# A minibinder against a DUF4258 domain-containing protein

The target was a DUF4258 domain-containing protein from a Candidatus Pacearchaeota archaeon.

Target sequence: MKIILTQHVKEQMEERGISEDEIINTIKYPENTRKIDELYYAQKKTAQGTIEVVYEKQSYIKVITVYPL

Starting binder: MSDKEKIKEMIDLFLENADAFIKYATKRGNPLALKLQPIGIKMISKKDDEGLSSEEMAEYILKNDESAAKILLGSYDFFLEVIEEAKKEAEQ

The two are predicted to dock like this:
């Protein structure tokens, strides 16, 4: 599975203290996922709290934004 | 303000406040905010794909996506209100 991070996500990761591994684990092993208009909103608890990862899925996964809940 | 300037402002505001907007739309359940949310997220994605500035992305939408342009322009005042409310809730 190929996962691509937007520049926006890279900035959010730095600002929010969210790691690439946390994003990947949320996409691969979500605790909750919802789909709205071809966009996926996956949630998973991390040591610092629950995060939500917003991504598109086609032949690859493109992560568009990420934030703590 | 021209149509391009309005859409550019909306892009810039959404980029700066995407998480607050998404949380607000989900928590409040406002139908128009929920409609705007995927449009805003797809704008971020397309802007990134093409390496466009916000101004270039606004031009792209006006030329190539009349449906999105109409929704964005028709909801401009509402969008500004939601951004301000979302920012306030994020600060609490």
């Amino acid at each position: 599975m190929k996962i691509i991070l937007t520049q926006h996500v890279k900035e959010q990761m730095e600002e929010r203290g969210i790691s690439e591994d946390e994003i990947i684990n949320t996409i691969k092993y979500p605790e909750n996922t919802r789909k709205i208009d071809e966009l996926y909103y996956a949630q998973k608890k991390t040591a610092q709290g629950t995060i939500e990862v917003v991504y598109e899925k086609q032949s690859y996964i493109k992560v568009i934004t990420v934030y703590p809940l | 303000m021209s149509d391009k300037e309005k859409i550019k402002e909306m892009i810039d505001l959404f980029l700066e406040n995407a998480d607050a907007f998404i949380k607000y739309a989900t928590k409040r359940g406002n139908p128009l905010a929920l409609k705007l949310q995927p449009i805003g997220i797809k704008m971020i994605s397309k802007k990134d794909d093409e390496g466009l500035s916000s101004e270039e992305m606004a031009e792209y939408i006006l030329k190539n996506d009349e449906s999105a342009a109409k929704i964005l322009l028709g909801s401009y005042d509402f969008f500004l209100e939601v951004i301000e409310e979302a920012k306030k809730e994020a600060e609490q």

All structures and binding changes described here were computational predictions, not laboratory measurements.

## The two binding helices

The first variant, Leu15→Met + Lys23→Arg + Gln37→Lys + Asp49→Gln, was predicted to bind much worse than the starting design, which remained the incumbent, or best so far. No reliable pose emerged. Neutralizing Asp49 removed the charge that had paired with the target's Lys62, one possible cause among several.

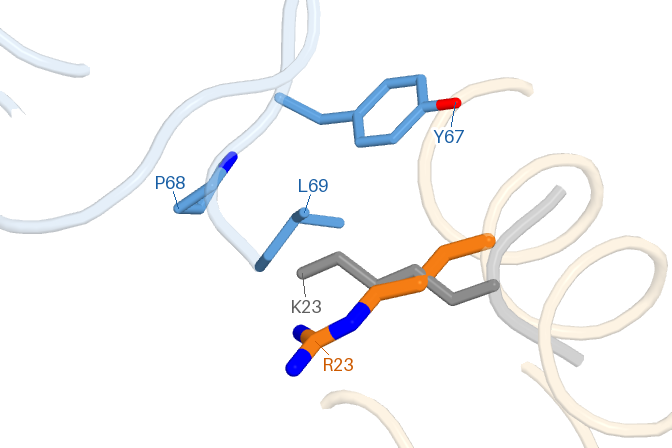
Lys23→Arg beside target Tyr67, Pro68 and Leu69, with the old side chain gray, the new one orange and target residues blue. These views use one predicted model apiece and draw its polar contacts as dashes; a bond that most other predictions lack is treated as absent in the text.

Leu15→Gln + Asp19→Arg + Gln37→Ile + Asp49→Ser also sharply reduced predicted binding, leaving the pose uncertain. Asp19 had formed a salt bridge with the target's Arg16, which arginine might repel, and isoleucine could not reproduce Gln37's hydrogen bond to target Tyr41.

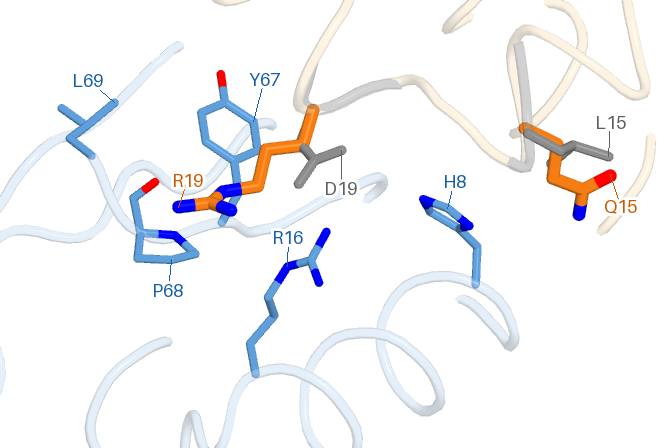
Asp19→Arg and Leu15→Gln, overlaid on the earlier pose, near target His8, Arg16 and Tyr67.

With Ile41→Gln + Ser45→Phe + Asp48→Asn + Asp49→Ala, predicted affinity decreased steeply and the binder found no clear placement. Ile41 had rested on the target's Leu39, Tyr41, Val54 and Ile64, a hydrophobic patch probably ill suited to glutamine. All three side chains that had bonded to target Lys62 changed too.

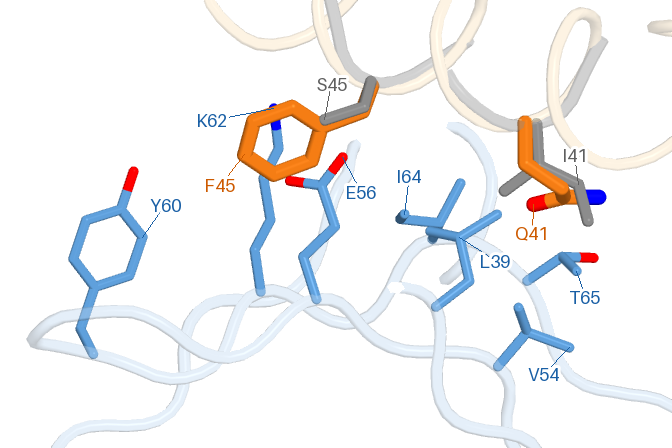
Ile41→Gln and Ser45→Phe, overlaid on the earlier pose, near target Leu39, Val54, Lys62 and Ile64.

Leu15→Arg + Asp19→Glu + Ile44→Arg + Ser45→Asn was predicted to be very harmful. Ile44 had lain against the target's His8 and Ile64. A charge there may have been costly, although no trustworthy pose was available to show it.

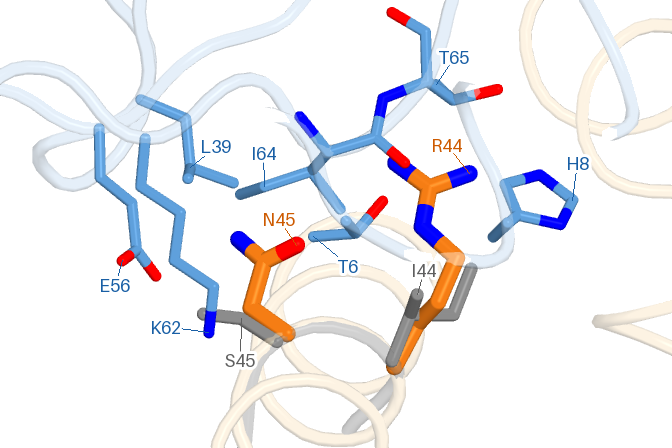
Ser45→Asn and Ile44→Arg, overlaid on the earlier pose, near target His8, Lys62 and Ile64.

Ile22→Tyr + Ile41→Val was predicted to impair binding severely, and its pose was unresolved. Tyrosine may have crowded the target's Tyr67, which Ile22 had touched, while valine offered the hydrophobic patch one carbon fewer.

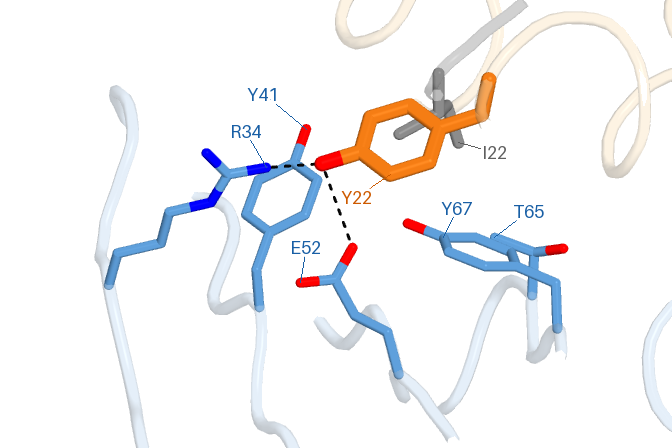
Ile22→Tyr near target Tyr41, Glu52 and Tyr67.

Predicted binding was greatly reduced by Leu15→Ile + Asp19→Glu + Gln37→Phe + Glu56→Asp, again without a dependable pose. Three substitutions were conservative, and the binder's Glu56 had made no lasting contact. Phenylalanine, unable to keep Gln37's hydrogen bond to target Tyr41, was the most evident suspect.

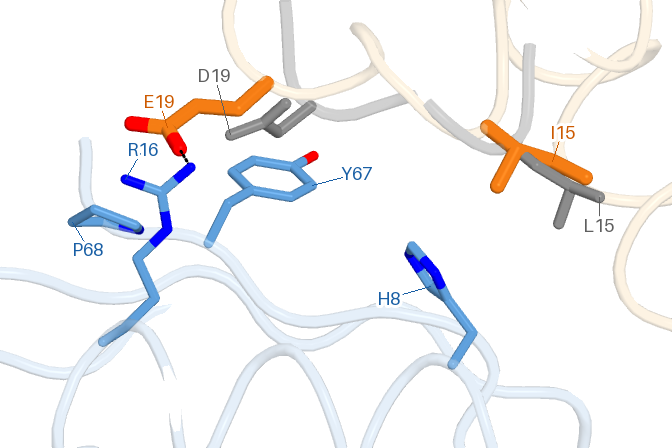
Asp19→Glu and Leu15→Ile near target His8, Arg16 and Tyr67.

For Ile44→Val + Ser45→Trp, predicted affinity decreased sharply and the complex was poorly defined. Ser45 had hydrogen-bonded to the target's Glu56 and Lys62, at a site perhaps too tight for tryptophan. Valine also shortened the side chain facing target His8 and Ile64.

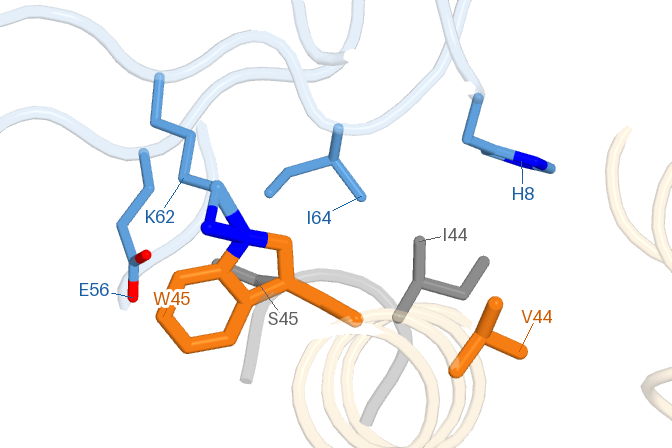
Ser45→Trp and Ile44→Val near target His8, Glu56, Lys62 and Ile64.

## The surface around target Tyr67

Ile22→Ser + Lys23→Gln was predicted to improve binding and became the incumbent. Both new residues still touched the target's Tyr67, and Gln23 kept the hydrogen bond to its Pro68 backbone while leaving Leu69. The pose shifted, perhaps because serine took less room. Binder Asp19 exchanged its salt bridge for hydrogen bonds to target His8 and Thr65, Thr26 gained one to target Glu52, and Gln37 lost its bond to target Tyr41.

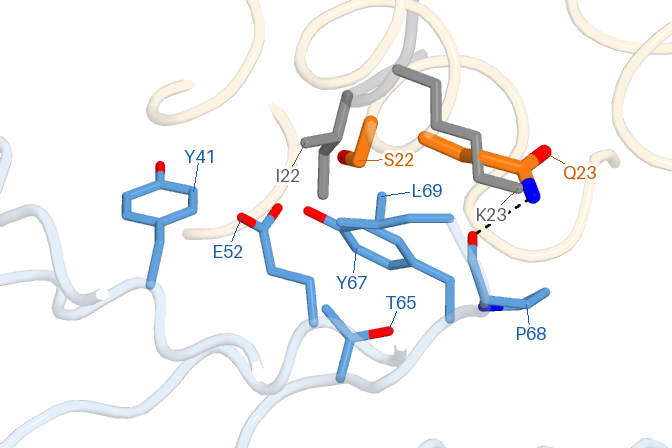
Lys23→Gln and Ile22→Ser near target Tyr67, Pro68 and Leu69.

Against this incumbent, Ser22→Tyr + Gln37→Phe + Ile41→Lys + Phe79→Tyr was predicted to bind far worse and could not be placed reliably. Lysine put a charge where Ile41 had covered the hydrophobic patch, and phenylalanine could not retain Gln37's new hydrogen bonds to target Arg34 and Tyr67. Either could have contributed, as could renewed bulk at position 22.

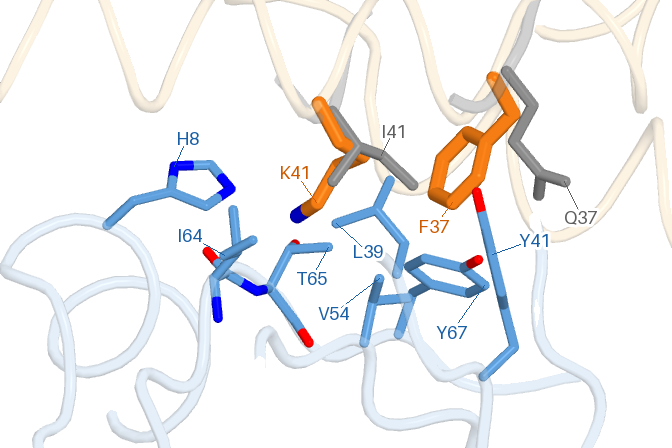
Ile41→Lys and Gln37→Phe, overlaid on the earlier pose, near target Leu39, Tyr41, Val54 and Tyr67.

Lys4→Glu + Leu13→Lys + Thr26→Glu + Gln37→Phe markedly reduced predicted binding and yielded no credible pose. Lys4 and Leu13 had lain outside the interface, but Thr26 had hydrogen-bonded to the target's Arg34 and Glu52. Glutamate there plausibly repelled Glu52, though Phe37 confounded the comparison.

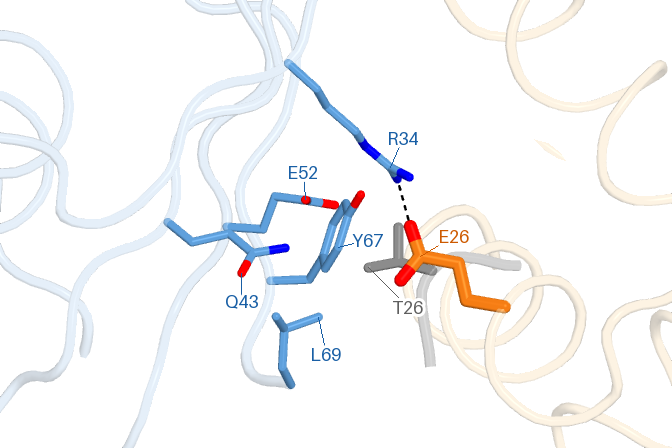
Thr26→Glu near target Arg34, Glu52 and Leu69.

Predicted affinity also decreased heavily with Ser22→Thr + Lys27→Glu + Pro38→Gln + Ile44→Val, whose pose was indeterminate. Each replaced residue had touched the target, at Tyr67, Leu69, Ile36, and His8 and Ile64 respectively, so the old contacts singled out no cause.

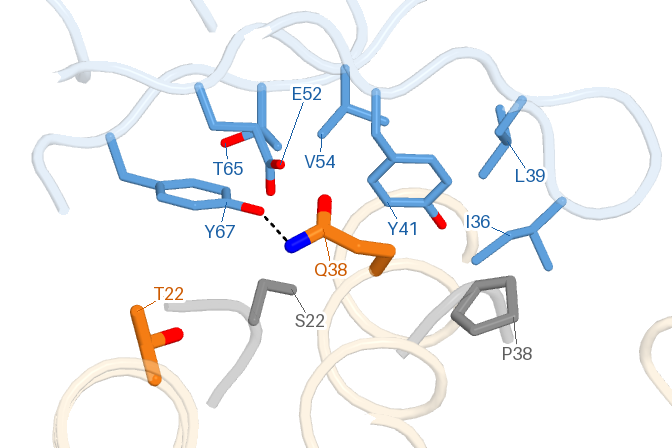
Pro38→Gln and Ser22→Thr near target Ile36, Tyr41 and Tyr67.

## The polar edge at target His8, Arg16 and Thr65

Asp19→Ser + Leu34→Met was predicted to be strongly harmful. Ser19 hydrogen-bonded to the target's Arg16 but gave up Asp19's contacts with His8, Thr65 and Tyr67, while Met34 made no steady contact. Binder Thr26 also lost its hold on target Glu52 and Leu69, suggesting that this helix had loosened.

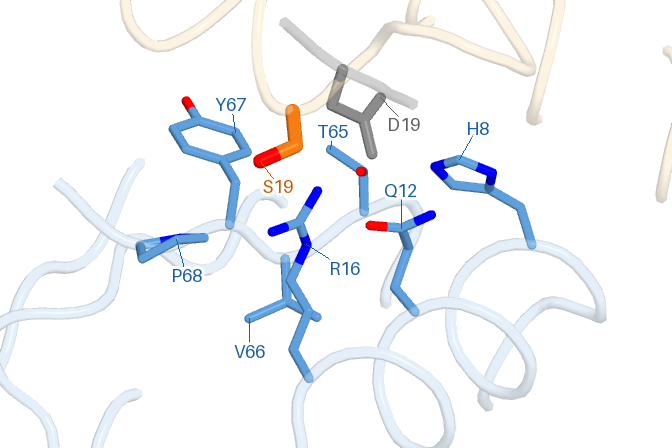
Asp19→Ser near target His8, Arg16, Thr65 and Tyr67.

Asp19→Arg + Lys27→Tyr + Leu34→Tyr + Ile41→Val was predicted to impair binding greatly. Arg19 lay against the target's Tyr67 and Pro68 without Asp19's hydrogen bonds, Tyr27 left target Leu69, and Val41 no longer reached target Tyr41 or Thr65. Binder Gln23 and Thr26 each lost a hydrogen bond. New contacts, including Tyr34 with target Ile36 and Ser22 with target Glu52 and Tyr67, apparently did not compensate.

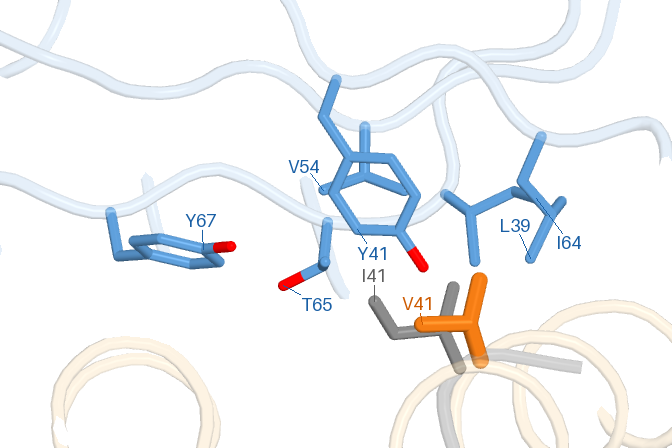
Ile41→Val near target Leu39, Tyr41, Val54, Ile64 and Thr65.

Predicted binding was improved by Ala18→Gln + Gln23→Ala + Asn30→Asp + Ile44→Met, which became the incumbent. Ala18 had made no steady contact, whereas the longer, polar Gln18 took over Asp19's hydrogen bonds to the target's His8 and Thr65, and Asp19 returned to target Arg16. Met44 kept target His8 and exchanged Ile64 for Thr65. These changes seemingly outweighed the hydrogen bonds lost from binder positions 23 and 45; Asp30 stayed clear of the target.

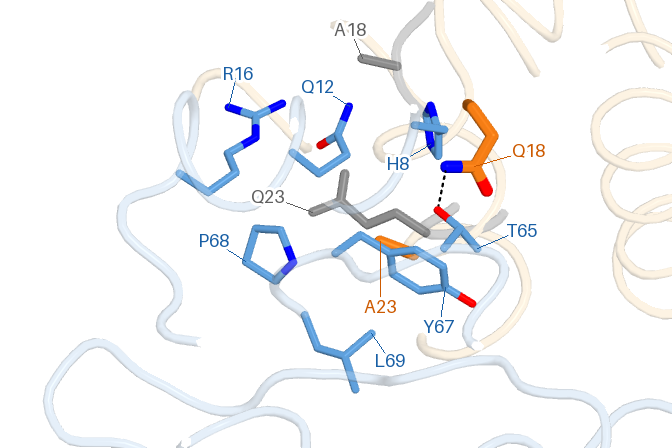
Gln23→Ala and Ala18→Gln near target His8, Thr65, Tyr67 and Pro68.

Gln18→Asn + Ala23→Leu + Ser45→Ile + Asp49→Glu was predicted to bind much worse, with no convincing pose. Asparagine, one carbon shorter, may have fallen short of the target's His8 and Thr65. Larger side chains also replaced Ala23 beside target Tyr67 and Ser45 beside target Ile64.

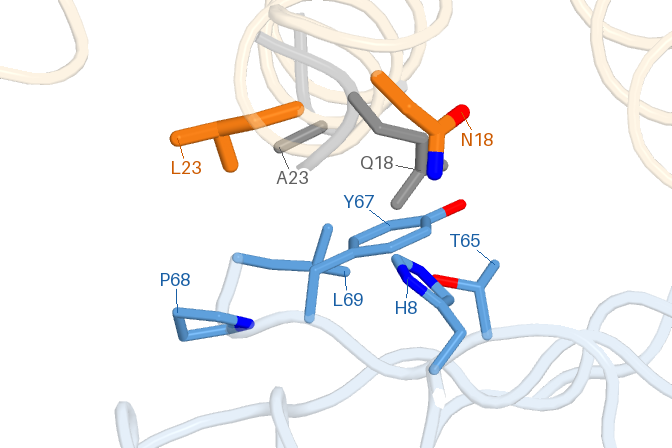
Ala23→Leu and Gln18→Asn near target His8, Thr65 and Tyr67.

## The region around target Tyr41 and Glu52

With Gln18→Asn + Thr26→Leu + Lys27→Val + Pro38→Trp, predicted affinity decreased drastically and the pose was lost. Besides the shortening at position 18, leucine lacked the hydroxyl with which Thr26 had engaged the target's Arg34 and Glu52. Tryptophan may also have crowded target Ile36.

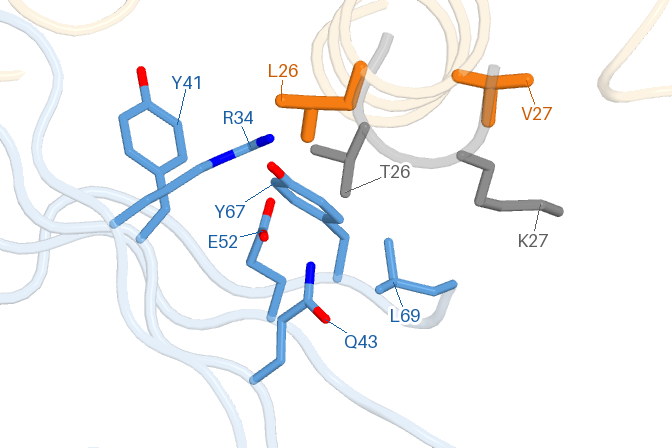
Thr26→Leu and Lys27→Val near target Arg34, Glu52 and Leu69.

Asp19→Ser + Gln37→Arg + Pro38→Thr + Asp65→Asn was predicted to be helpful and replaced the incumbent. Arg37 traded hydrogen bonds to the target's Arg34 and Tyr67 for a salt bridge with its Glu52, while still lying against its Tyr41. Thr38 left target Ile36 and hydrogen-bonded to that same tyrosine, and Asn65 made no lasting contact. Binder Lys42 gained contact with target Asp37, though Ala23, Thr26 and Ile41 each lost an interaction. Ser19 merely rested against target Arg16. This serine had earlier accompanied a large predicted loss, and was perhaps tolerated now because Gln18 had taken over the bonding to target Thr65.

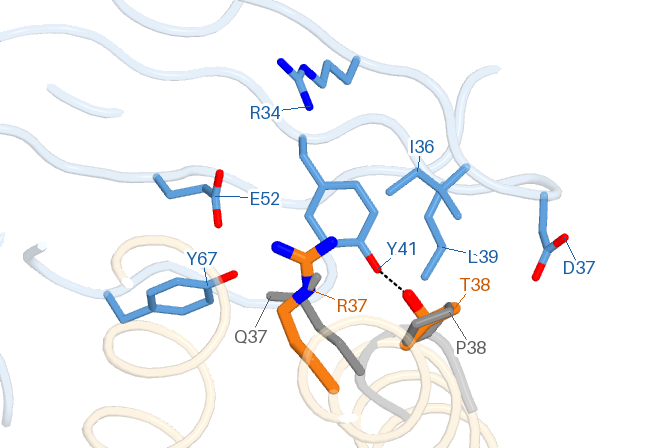
Gln37→Arg and Pro38→Thr near target Arg34, Ile36, Tyr41 and Glu52.

## The interface as a whole

That variant was the best overall, with a confidently modelled interface and predicted binding far better than that of the starting design.

Final binder: MSDKEKIKEMIDLFLENQSAFSAYATKRGDPLALKLRTIGIKMMSKKDDEGLSSEEMAEYILKNNESAAKILLGSYDFFLEVIEEAKKEAEQ

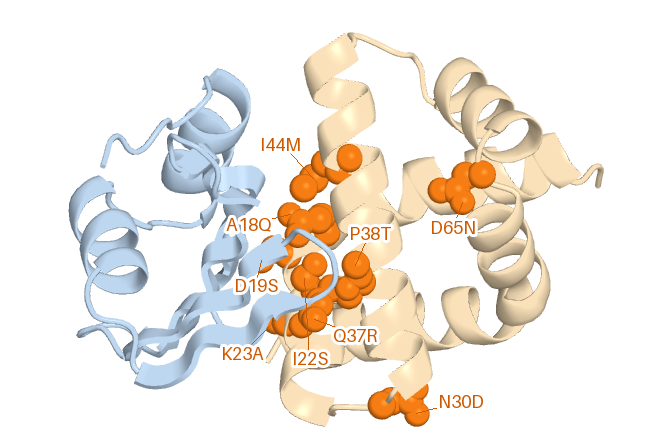
The final complex, with the target pale blue, the binder pale orange and side chains that differ from the start shown as orange spheres.

Because substitutions always came in groups, each preference was an inference. The predictions favored a hydrophobic center, with binder Ile41 on the target's Leu39, Val54, Ile64 and Thr65, and Met44 alongside. Around it they favored polar side chains of sufficient reach: Gln18 to target Thr65 and Arg16, Thr26 and Arg37 to target Glu52, and Thr38 to target Tyr41. At the rim, binder Lys42 paired with target Asp37 and Glu38, and Asp49 with target Lys62. Small residues suited positions 22, 23 and 45, facing target Tyr67, Leu69 and Ile64.

The predictions argued against polar or shorter residues at binder position 41, bulk at 22 or 45, hydrophobic residues at 37, asparagine at 18, and replacing Thr26 or Asp49. Charge alone was no guide, since lysine at 37 accompanied a large predicted loss while arginine belonged to the best design.